The target was a SPOR domain-containing protein from Nocardioidaceae.

Target sequence: MRILSHLDETDSVTADEGRPEGYIEPITAWCVEYVDPREPEVGSHQVGTFTTETEAEKLRRRLVAEGFFAELHINLIPVHTRVEDWEWDR

Starting minibinder sequence: GEIRFRSDLGEISARRPEKPLSRNMRYAYIYARDADGDEFLLLRVNAARLPDGSIVTLINDLRPEARESPDYPAIEAAGERLAAEFAAELQ

The predicted pose of the binder on its target:
């Protein structure tokens, strides 16, 4: 598989072309996740999703202290309000 | 920059989707391909521009046992380079 290393630069002229009326910028969600070491091929599992890093880290640290069975990490996920906002952002 | 080099885990390379999750986010995976052609995810690199304009980067270790590899520092450095590239894109 070929990995493209070229940066996708935002063109200031085209930044708003096709922008849907009433576009709502997506929220950055902070998701606490893990990979089950017994079944790594299944991928990551979500444990909790928060609007701030502080709350995500709070949950991660709590689960570590409680002896969670797998290593926990934090992922960043966009949360769109409408389908057309998601389509334009892609 | 393209990421591609040999390691004790196999050939290391990066996989970045054609389209980002959103205009303010970037992500990619760094993986190894062993001699049998099997691929193993090692790191996930994320970046986002937050509403206040600040930029966050994260590098997640998806396969902790890889930390024992003598080539792990090079793999980690590749993740840092991707994170920096994403931060520059999000300026």
């Amino acid at each position: 598989m070929r990995i493209l290393s070229h940066l996708d630069e935002t063109d200031s002229v085209t930044a708003d072309e096709g922008r849907p009326e009433g576009y709502i910028e997506p929220i950055t969600a902070w998701c606490v996740e893990y990979v089950d070491p017994r079944e790594p091929e299944v991928g990551s599992h979500q444990v909790g999703t928060f609007t701030t890093e502080t709350e995500a880290e709070k949950l991660r640290r709590r689960l570590v202290a409680e002896g969670f069975f797998a290593e926990l990490h934090i992922n960043l996920i966009p949360v769109h309000t409408r389908v057309e906002d998601w389509e334009w952002d892609r | 920059g393209e990421i591609r080099f040999r390691s004790d885990l196999g050939e290391i390379s990066a996989r970045r989707p054609e389209k980002p999750l959103s205009r303010n986010m970037r992500y990619a995976y760094i993986y190894a391909r062993d001699a049998d052609g099997d691929e193993f995810l090692l790191l996930r690199v994320n970046a986002a521009r937050l509403p206040d304009g600040s930029i966050v980067t994260l590098i997640n270790d998806l396969r902790p046992e890889a930390r024992e590899s003598p080539d792990y520092p090079a793999i980690e450095a590749a993740g840092e380079r991707l994170a920096a590239e994403f931060a520059a894109e999000l300026q």

All structures and binding changes described here were predicted by computation, not observed in experiments.

## Trial 1: K19R, L21V, V56R

In a binder loop, Lys19 lay against the like-charged target Arg90, and Leu21 against target Pro78; strand residue Val56 touched target Trp30. With all three swapped, predicted affinity increased, and the variant became the parent sequence.

The binder shifted position. Its Arg19 reached the backbone of target Glu17 and Gly18 and paired with Glu87, despite lying near the target's own Arg19. Val21 retained target Pro78, while Arg56 kept target Trp30 and added a salt bridge to Glu53. Better charge pairing probably helped, though no single swap could be credited.

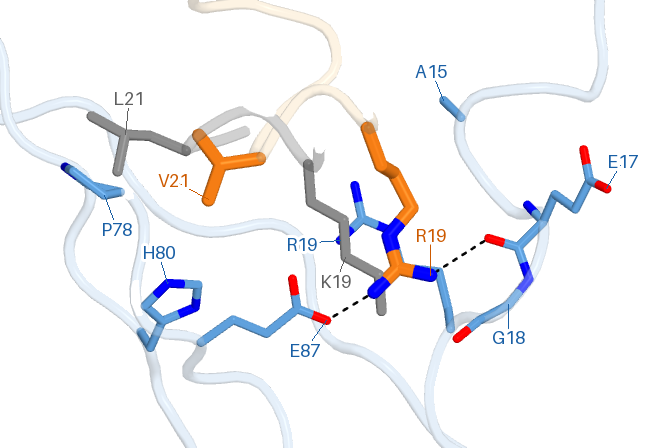
K19R and L21V near target Glu17, Pro78 and Glu87, with the old binder overlaid on the new pose, old side chains gray, new ones orange and target residues blue. These views use one predicted model apiece and draw its polar contacts as dashes; the description keeps to bonds found in a majority of the models.

## Trial 2: R19K, S22Y, E65V

Binder Arg19 paired with target Glu87, Ser22 hydrogen-bonded to target Glu25, and helical Glu65 grazed target Pro40. The swaps were expected to reduce affinity sharply. No reliable binding arrangement emerged, so contacts could not explain the loss.

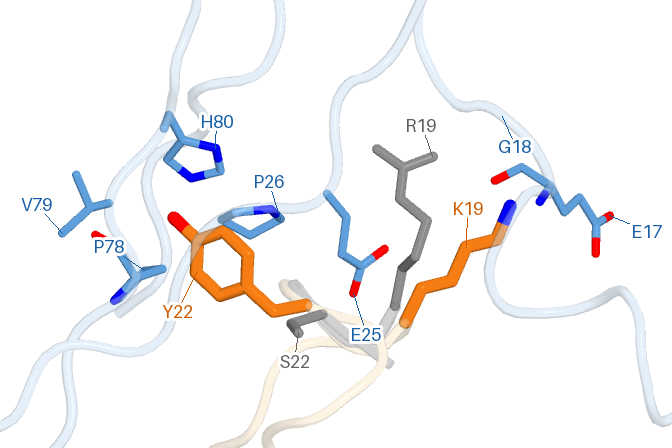
S22Y and R19K overlaid on the parent pose, near target Glu17, Glu25 and Pro26.

## Trial 3: S22R

Binder Ser22, which touched target Glu25 and Pro26, was next replaced alone. Predicted affinity was essentially unchanged, and the parent sequence was kept. Arginine reached target His80 and Asp89 but gave up the Glu25 hydrogen bond, apparently an even exchange.

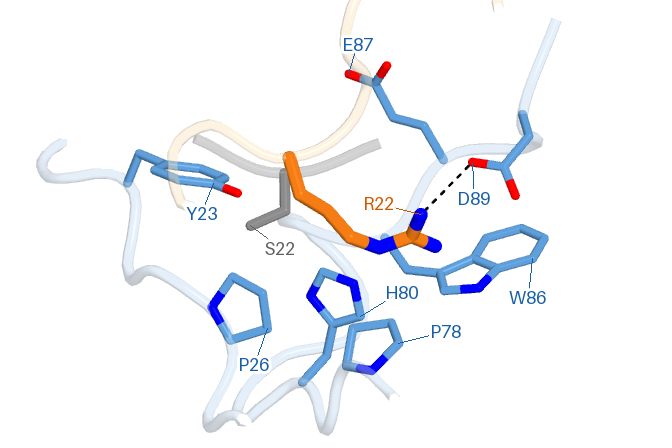
S22R near target Pro26, His80 and Asp89, with the old binder overlaid on the new pose.

## Trial 4: P17N, R23K, A48W

Binder loop residue Arg23 formed a salt bridge with target Asp16. Pro17 only brushed target Asp89, and strand residue Ala48 skimmed target Thr28 and Leu76. The combination was predicted to destabilize the complex severely. The binder could not be placed with confidence; crowding by tryptophan was one possible cause.

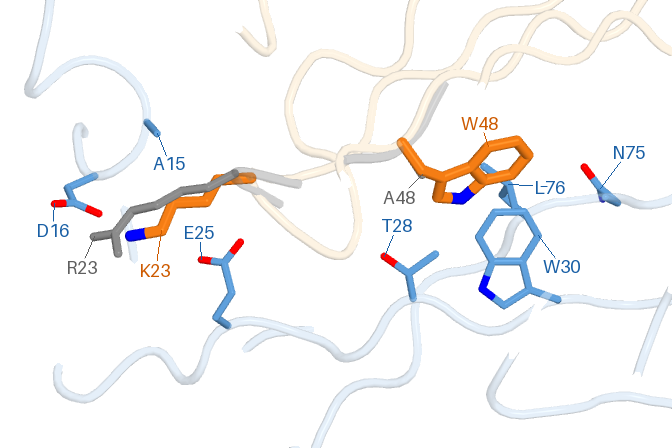
R23K and A48W overlaid on the parent pose, near target Asp16, Thr28 and Leu76.

## Trial 5: R19D, P20G, M25K

Binder Arg19 paired with target Glu87, the Pro20 backbone bonded to target Arg19, and strand residue Met25 rested on target Leu76, Ile77 and Pro78. Predicted affinity decreased greatly, leaving no dependable structure. Charge reversal, a looser loop and a charge on a nonpolar patch could each have contributed.

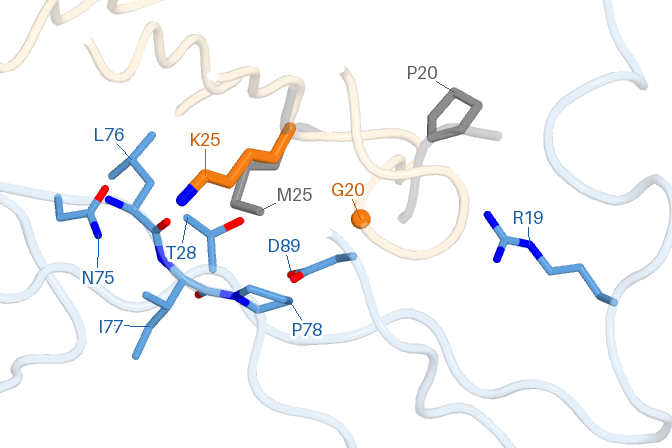
M25K and P20G overlaid on the parent pose, near target Arg19, Leu76 and Pro78.

## Trial 6: R23N, R44L, A48N

Binder Arg23 engaged target Asp16 and Glu25, strand residue Arg44 hydrogen-bonded to target Asn75 and the Leu76 backbone, and Ala48 made only glancing contact. A large decrease in affinity was predicted. The binding geometry became uncertain, perhaps because both arginines' polar contacts were disrupted at once.

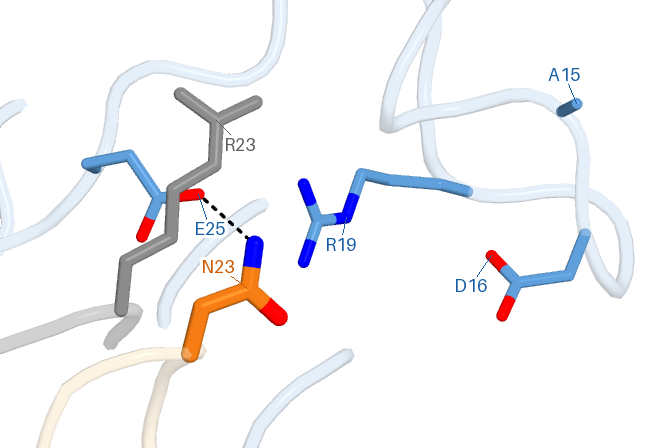
R23N beside target Asp16 and Glu25.

## Trial 7: R63Y

Arg63, in a binder loop, scarcely reached target Pro40. The swap was expected to leave affinity about the same and was not retained. Tyrosine settled against Pro40, but that contact seemed to add little.

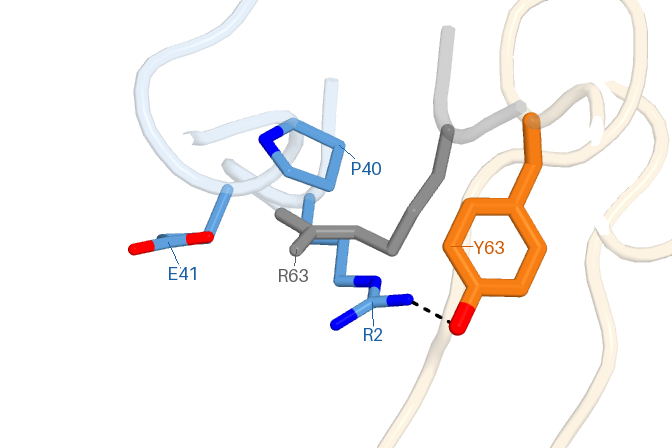
R63Y beside target Pro40 and Glu41.

## Trial 8: Y27K, P51E

Binder strand residue Tyr27 hydrogen-bonded to target Asp89, whereas loop residue Pro51 had no lasting target contact. The pair was predicted to stabilize the complex and entered the parent sequence.

Lys27 formed a salt bridge with Asp89, while Glu51 found no steady partner. The new ion pair was the likelier explanation, although the swaps were not tested separately.

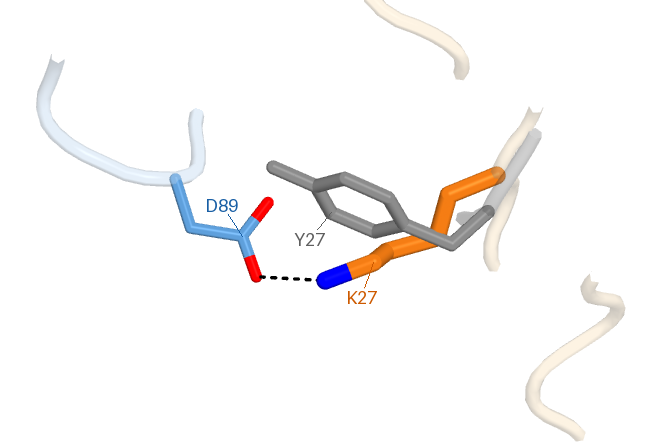
Y27K beside target Asp89.

## Trial 9: L58P

Binder loop residue Leu58 contacted target Trp30, Ile74 and Leu76. Proline was expected to enhance affinity and was carried forward.

Pro58 touched only Leu76, but other contacts rearranged. Binder Lys27 exchanged its salt bridge for hydrogen bonds to target Asn75 and the Leu76 backbone, and binder Asn46 switched its hydrogen bond from Asn75 to that same backbone. Proline restricts a chain's conformation and may have favored this fit along the target strand.

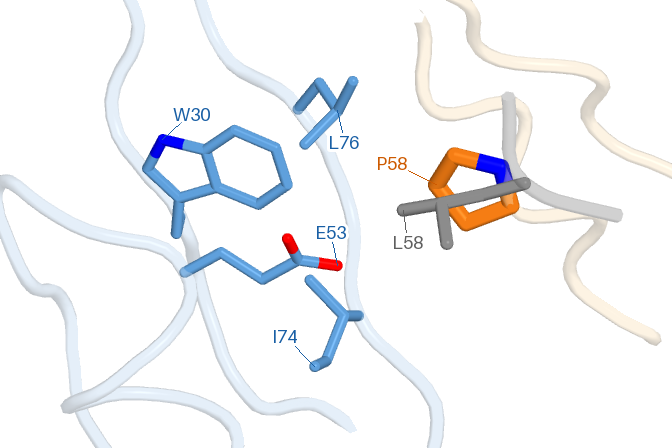
L58P near target Trp30, Ile74 and Leu76.

## Trial 10: R15K

On a binder strand, Arg15 made marginal contact with target Arg90. Predicted affinity hardly moved, and the parent sequence stood. Lysine had no persistent target contact, consistent with a peripheral position.

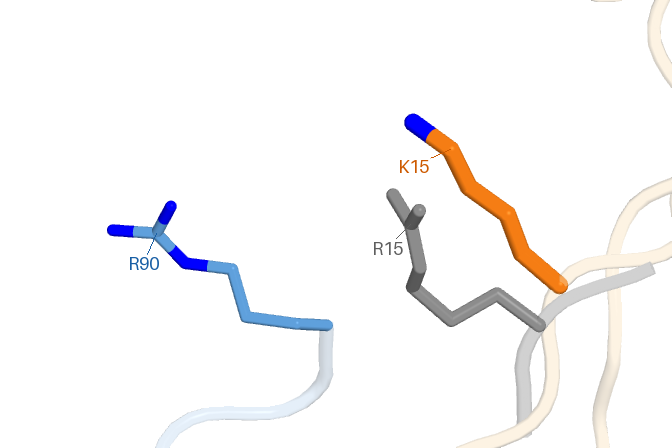
R15K near target Arg90.

## Trial 11: M25L

Binder Met25 now lay against target Thr28, Leu76, Ile77 and Pro78. Predicted affinity increased with leucine, which joined the parent sequence. Leu25 lost Thr28 but kept the nonpolar partners. Its shorter, less flexible side chain may have fitted this patch at a lower cost in conformational freedom.

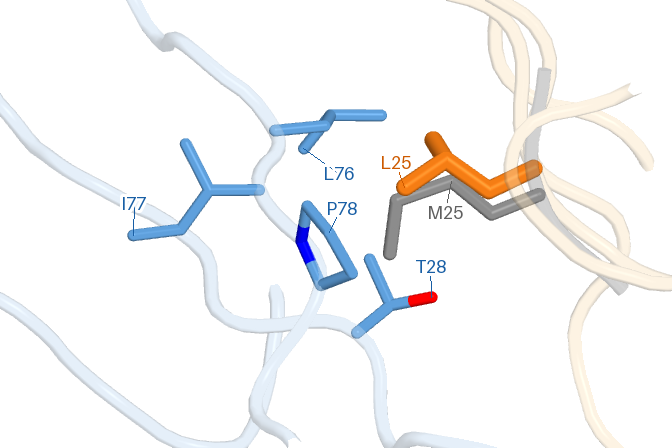
M25L near target Thr28, Leu76, Ile77 and Pro78.

## Trial 12: Y29W

Binder strand residue Tyr29 lightly touched target Asp89 and Arg90. No appreciable change in affinity was predicted, so tyrosine stayed. The larger ring leaned on Asp89, a charged partner that presumably offered little hydrophobic benefit.

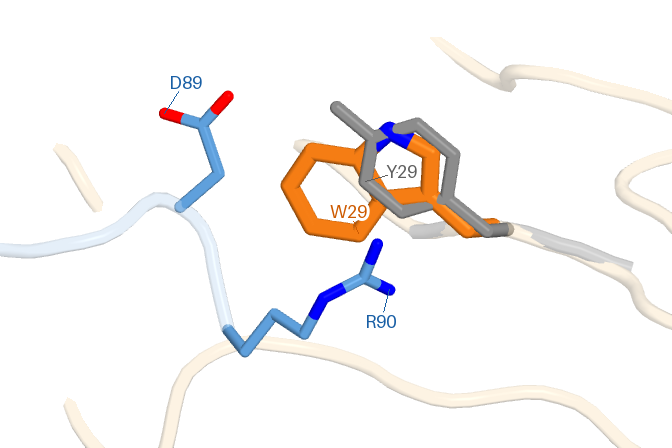
Y29W beside target Asp89 and Arg90.

## Trial 13: K27N, R67K

Binder Lys27 hydrogen-bonded to target Asn75 and the Leu76 backbone, and helical Arg67 paired with target Glu71. Together the swaps were predicted to destabilize the complex strongly.

Lys67 preserved the salt bridge, but Asn27 lost the hydrogen bonds and barely reached Leu76. This suggested that asparagine was too short, without excluding a cost from R67K.

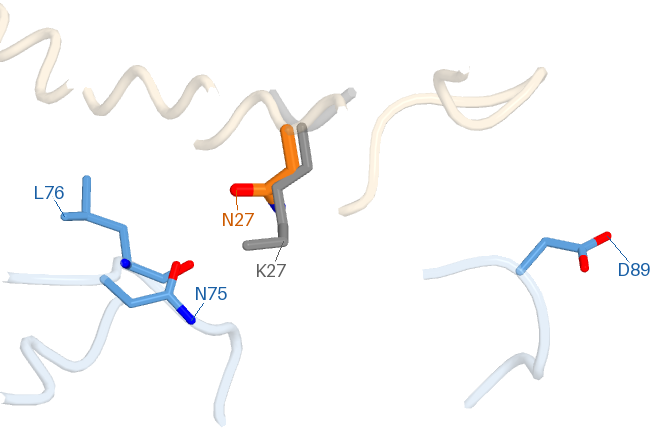
K27N near target Asn75, Leu76 and Asp89.

## Trial 14: S22K

Binder Ser22 still hydrogen-bonded to target Glu25 and touched Pro26. Lysine was expected to reduce affinity and was set aside.

It bonded instead to target Thr28 and the Pro26 backbone, while binder Leu25 lost contact with target Ile77. Arginine had also surrendered the Glu25 bond in an earlier parent sequence, but it gained a salt bridge, compensation that lysine may have lacked.

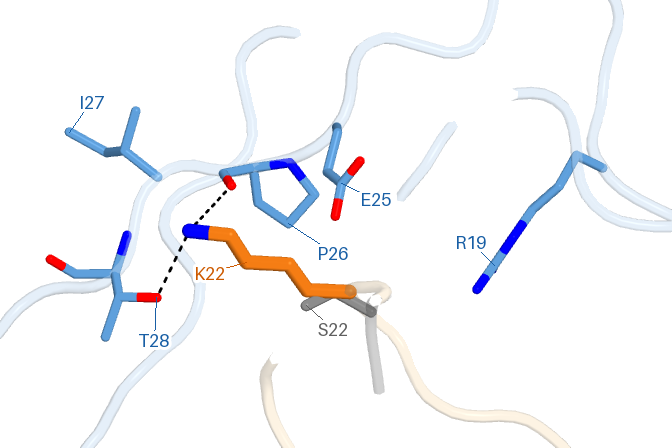
S22K beside target Glu25, Pro26 and Thr28.

## Trial 15: L50E, N60F

On the binder's strands, Leu50 rested on target Trp30, while Asn60 touched target His73 and hydrogen-bonded to the Ile74 backbone. Predicted affinity decreased steeply.

Glu50 still met Trp30 but brought negative charge near target Glu53. Phe60 kept the His73 contact without the hydrogen bond. Repulsion, the missing bond or both could have been responsible.

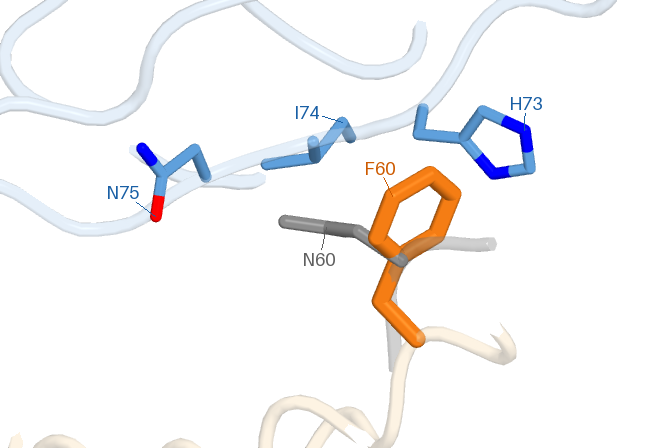
N60F beside target His73 and Ile74.

## Trial 16: N46L

Binder strand residue Asn46 contacted target Leu76 and hydrogen-bonded to its backbone. This swap alone was expected to reduce affinity greatly.

Leucine lay against target Asn75 and Leu76, but the hydrogen bond disappeared, as did those from binder Lys27. Asn46 therefore appeared to support a polar network that a nonpolar residue of similar size could not maintain.

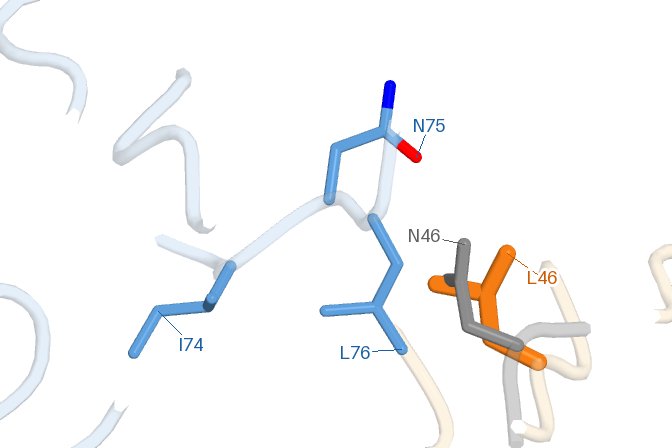
N46L beside target Asn75 and Leu76.

## Trial 17: K27Q

Binder Lys27, bonded to target Asn75 and the Leu76 backbone, was replaced on its own. The swap was predicted to destabilize the complex and was not kept.

Glutamine reproduced those hydrogen bonds, suggesting that lysine's charge also mattered. Losses elsewhere, between binder Val21 and target Arg19 and between binder Leu25 and target Ile77, offered another explanation.

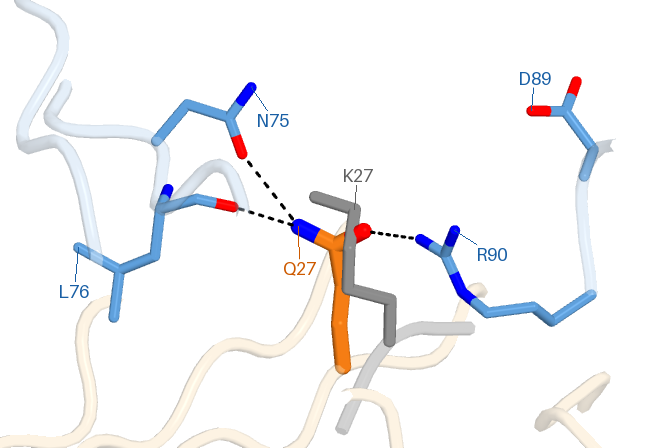
K27Q near target Asn75, Leu76 and Asp89.

## The resulting design

The best design was that of trial 11, carrying K19R, L21V, M25L, Y27K, P51E, V56R and L58P. Its interface was modelled with confidence, and its predicted affinity far exceeded that of the starting binder.

Final sequence: GEIRFRSDLGEISARRPERPVSRNLRKAYIYARDADGDEFLLLRVNAARLEDGSIRTPINDLRPEARESPDYPAIEAAGERLAAEFAAELQ

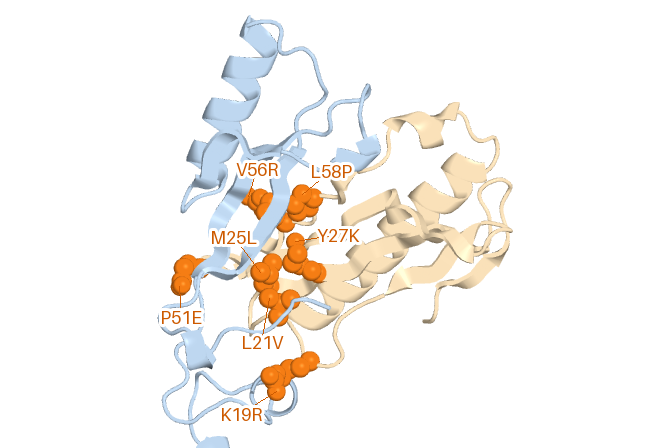
The final complex, with the target pale blue, the binder pale orange and side chains that differ from the start as orange spheres.

## What the predictions favored

The predictions favored a binder that met the target strand from His73 to Pro78 with both hydrogen bonds and compact nonpolar groups. Binder Lys27, Arg44, Asn46 and Asn60 supplied the bonds, with single swaps most directly supporting asparagine at 46 and a long, positive side chain at 27. Binder Leu25 and Pro58 covered target Leu76, and binder Ala48 and Leu50 met target Trp30.

Around this center, binder arginines 19, 23, 44, 56 and 67 paired with target Glu87, Asp16, Glu33, Glu53 and Glu71, respectively, although none was tested alone. Larger aromatic groups at binder positions 29 and 63 brought no predicted gain.

The predictions argued against leucine at binder position 46, glutamine at 27 and lysine at 22. Combined swaps warned less specifically against shortening residue 27, placing charge at 25 or 50, enlarging 48, removing the hydrogen bond at 60, or replacing the loop arginines at 19 and 23.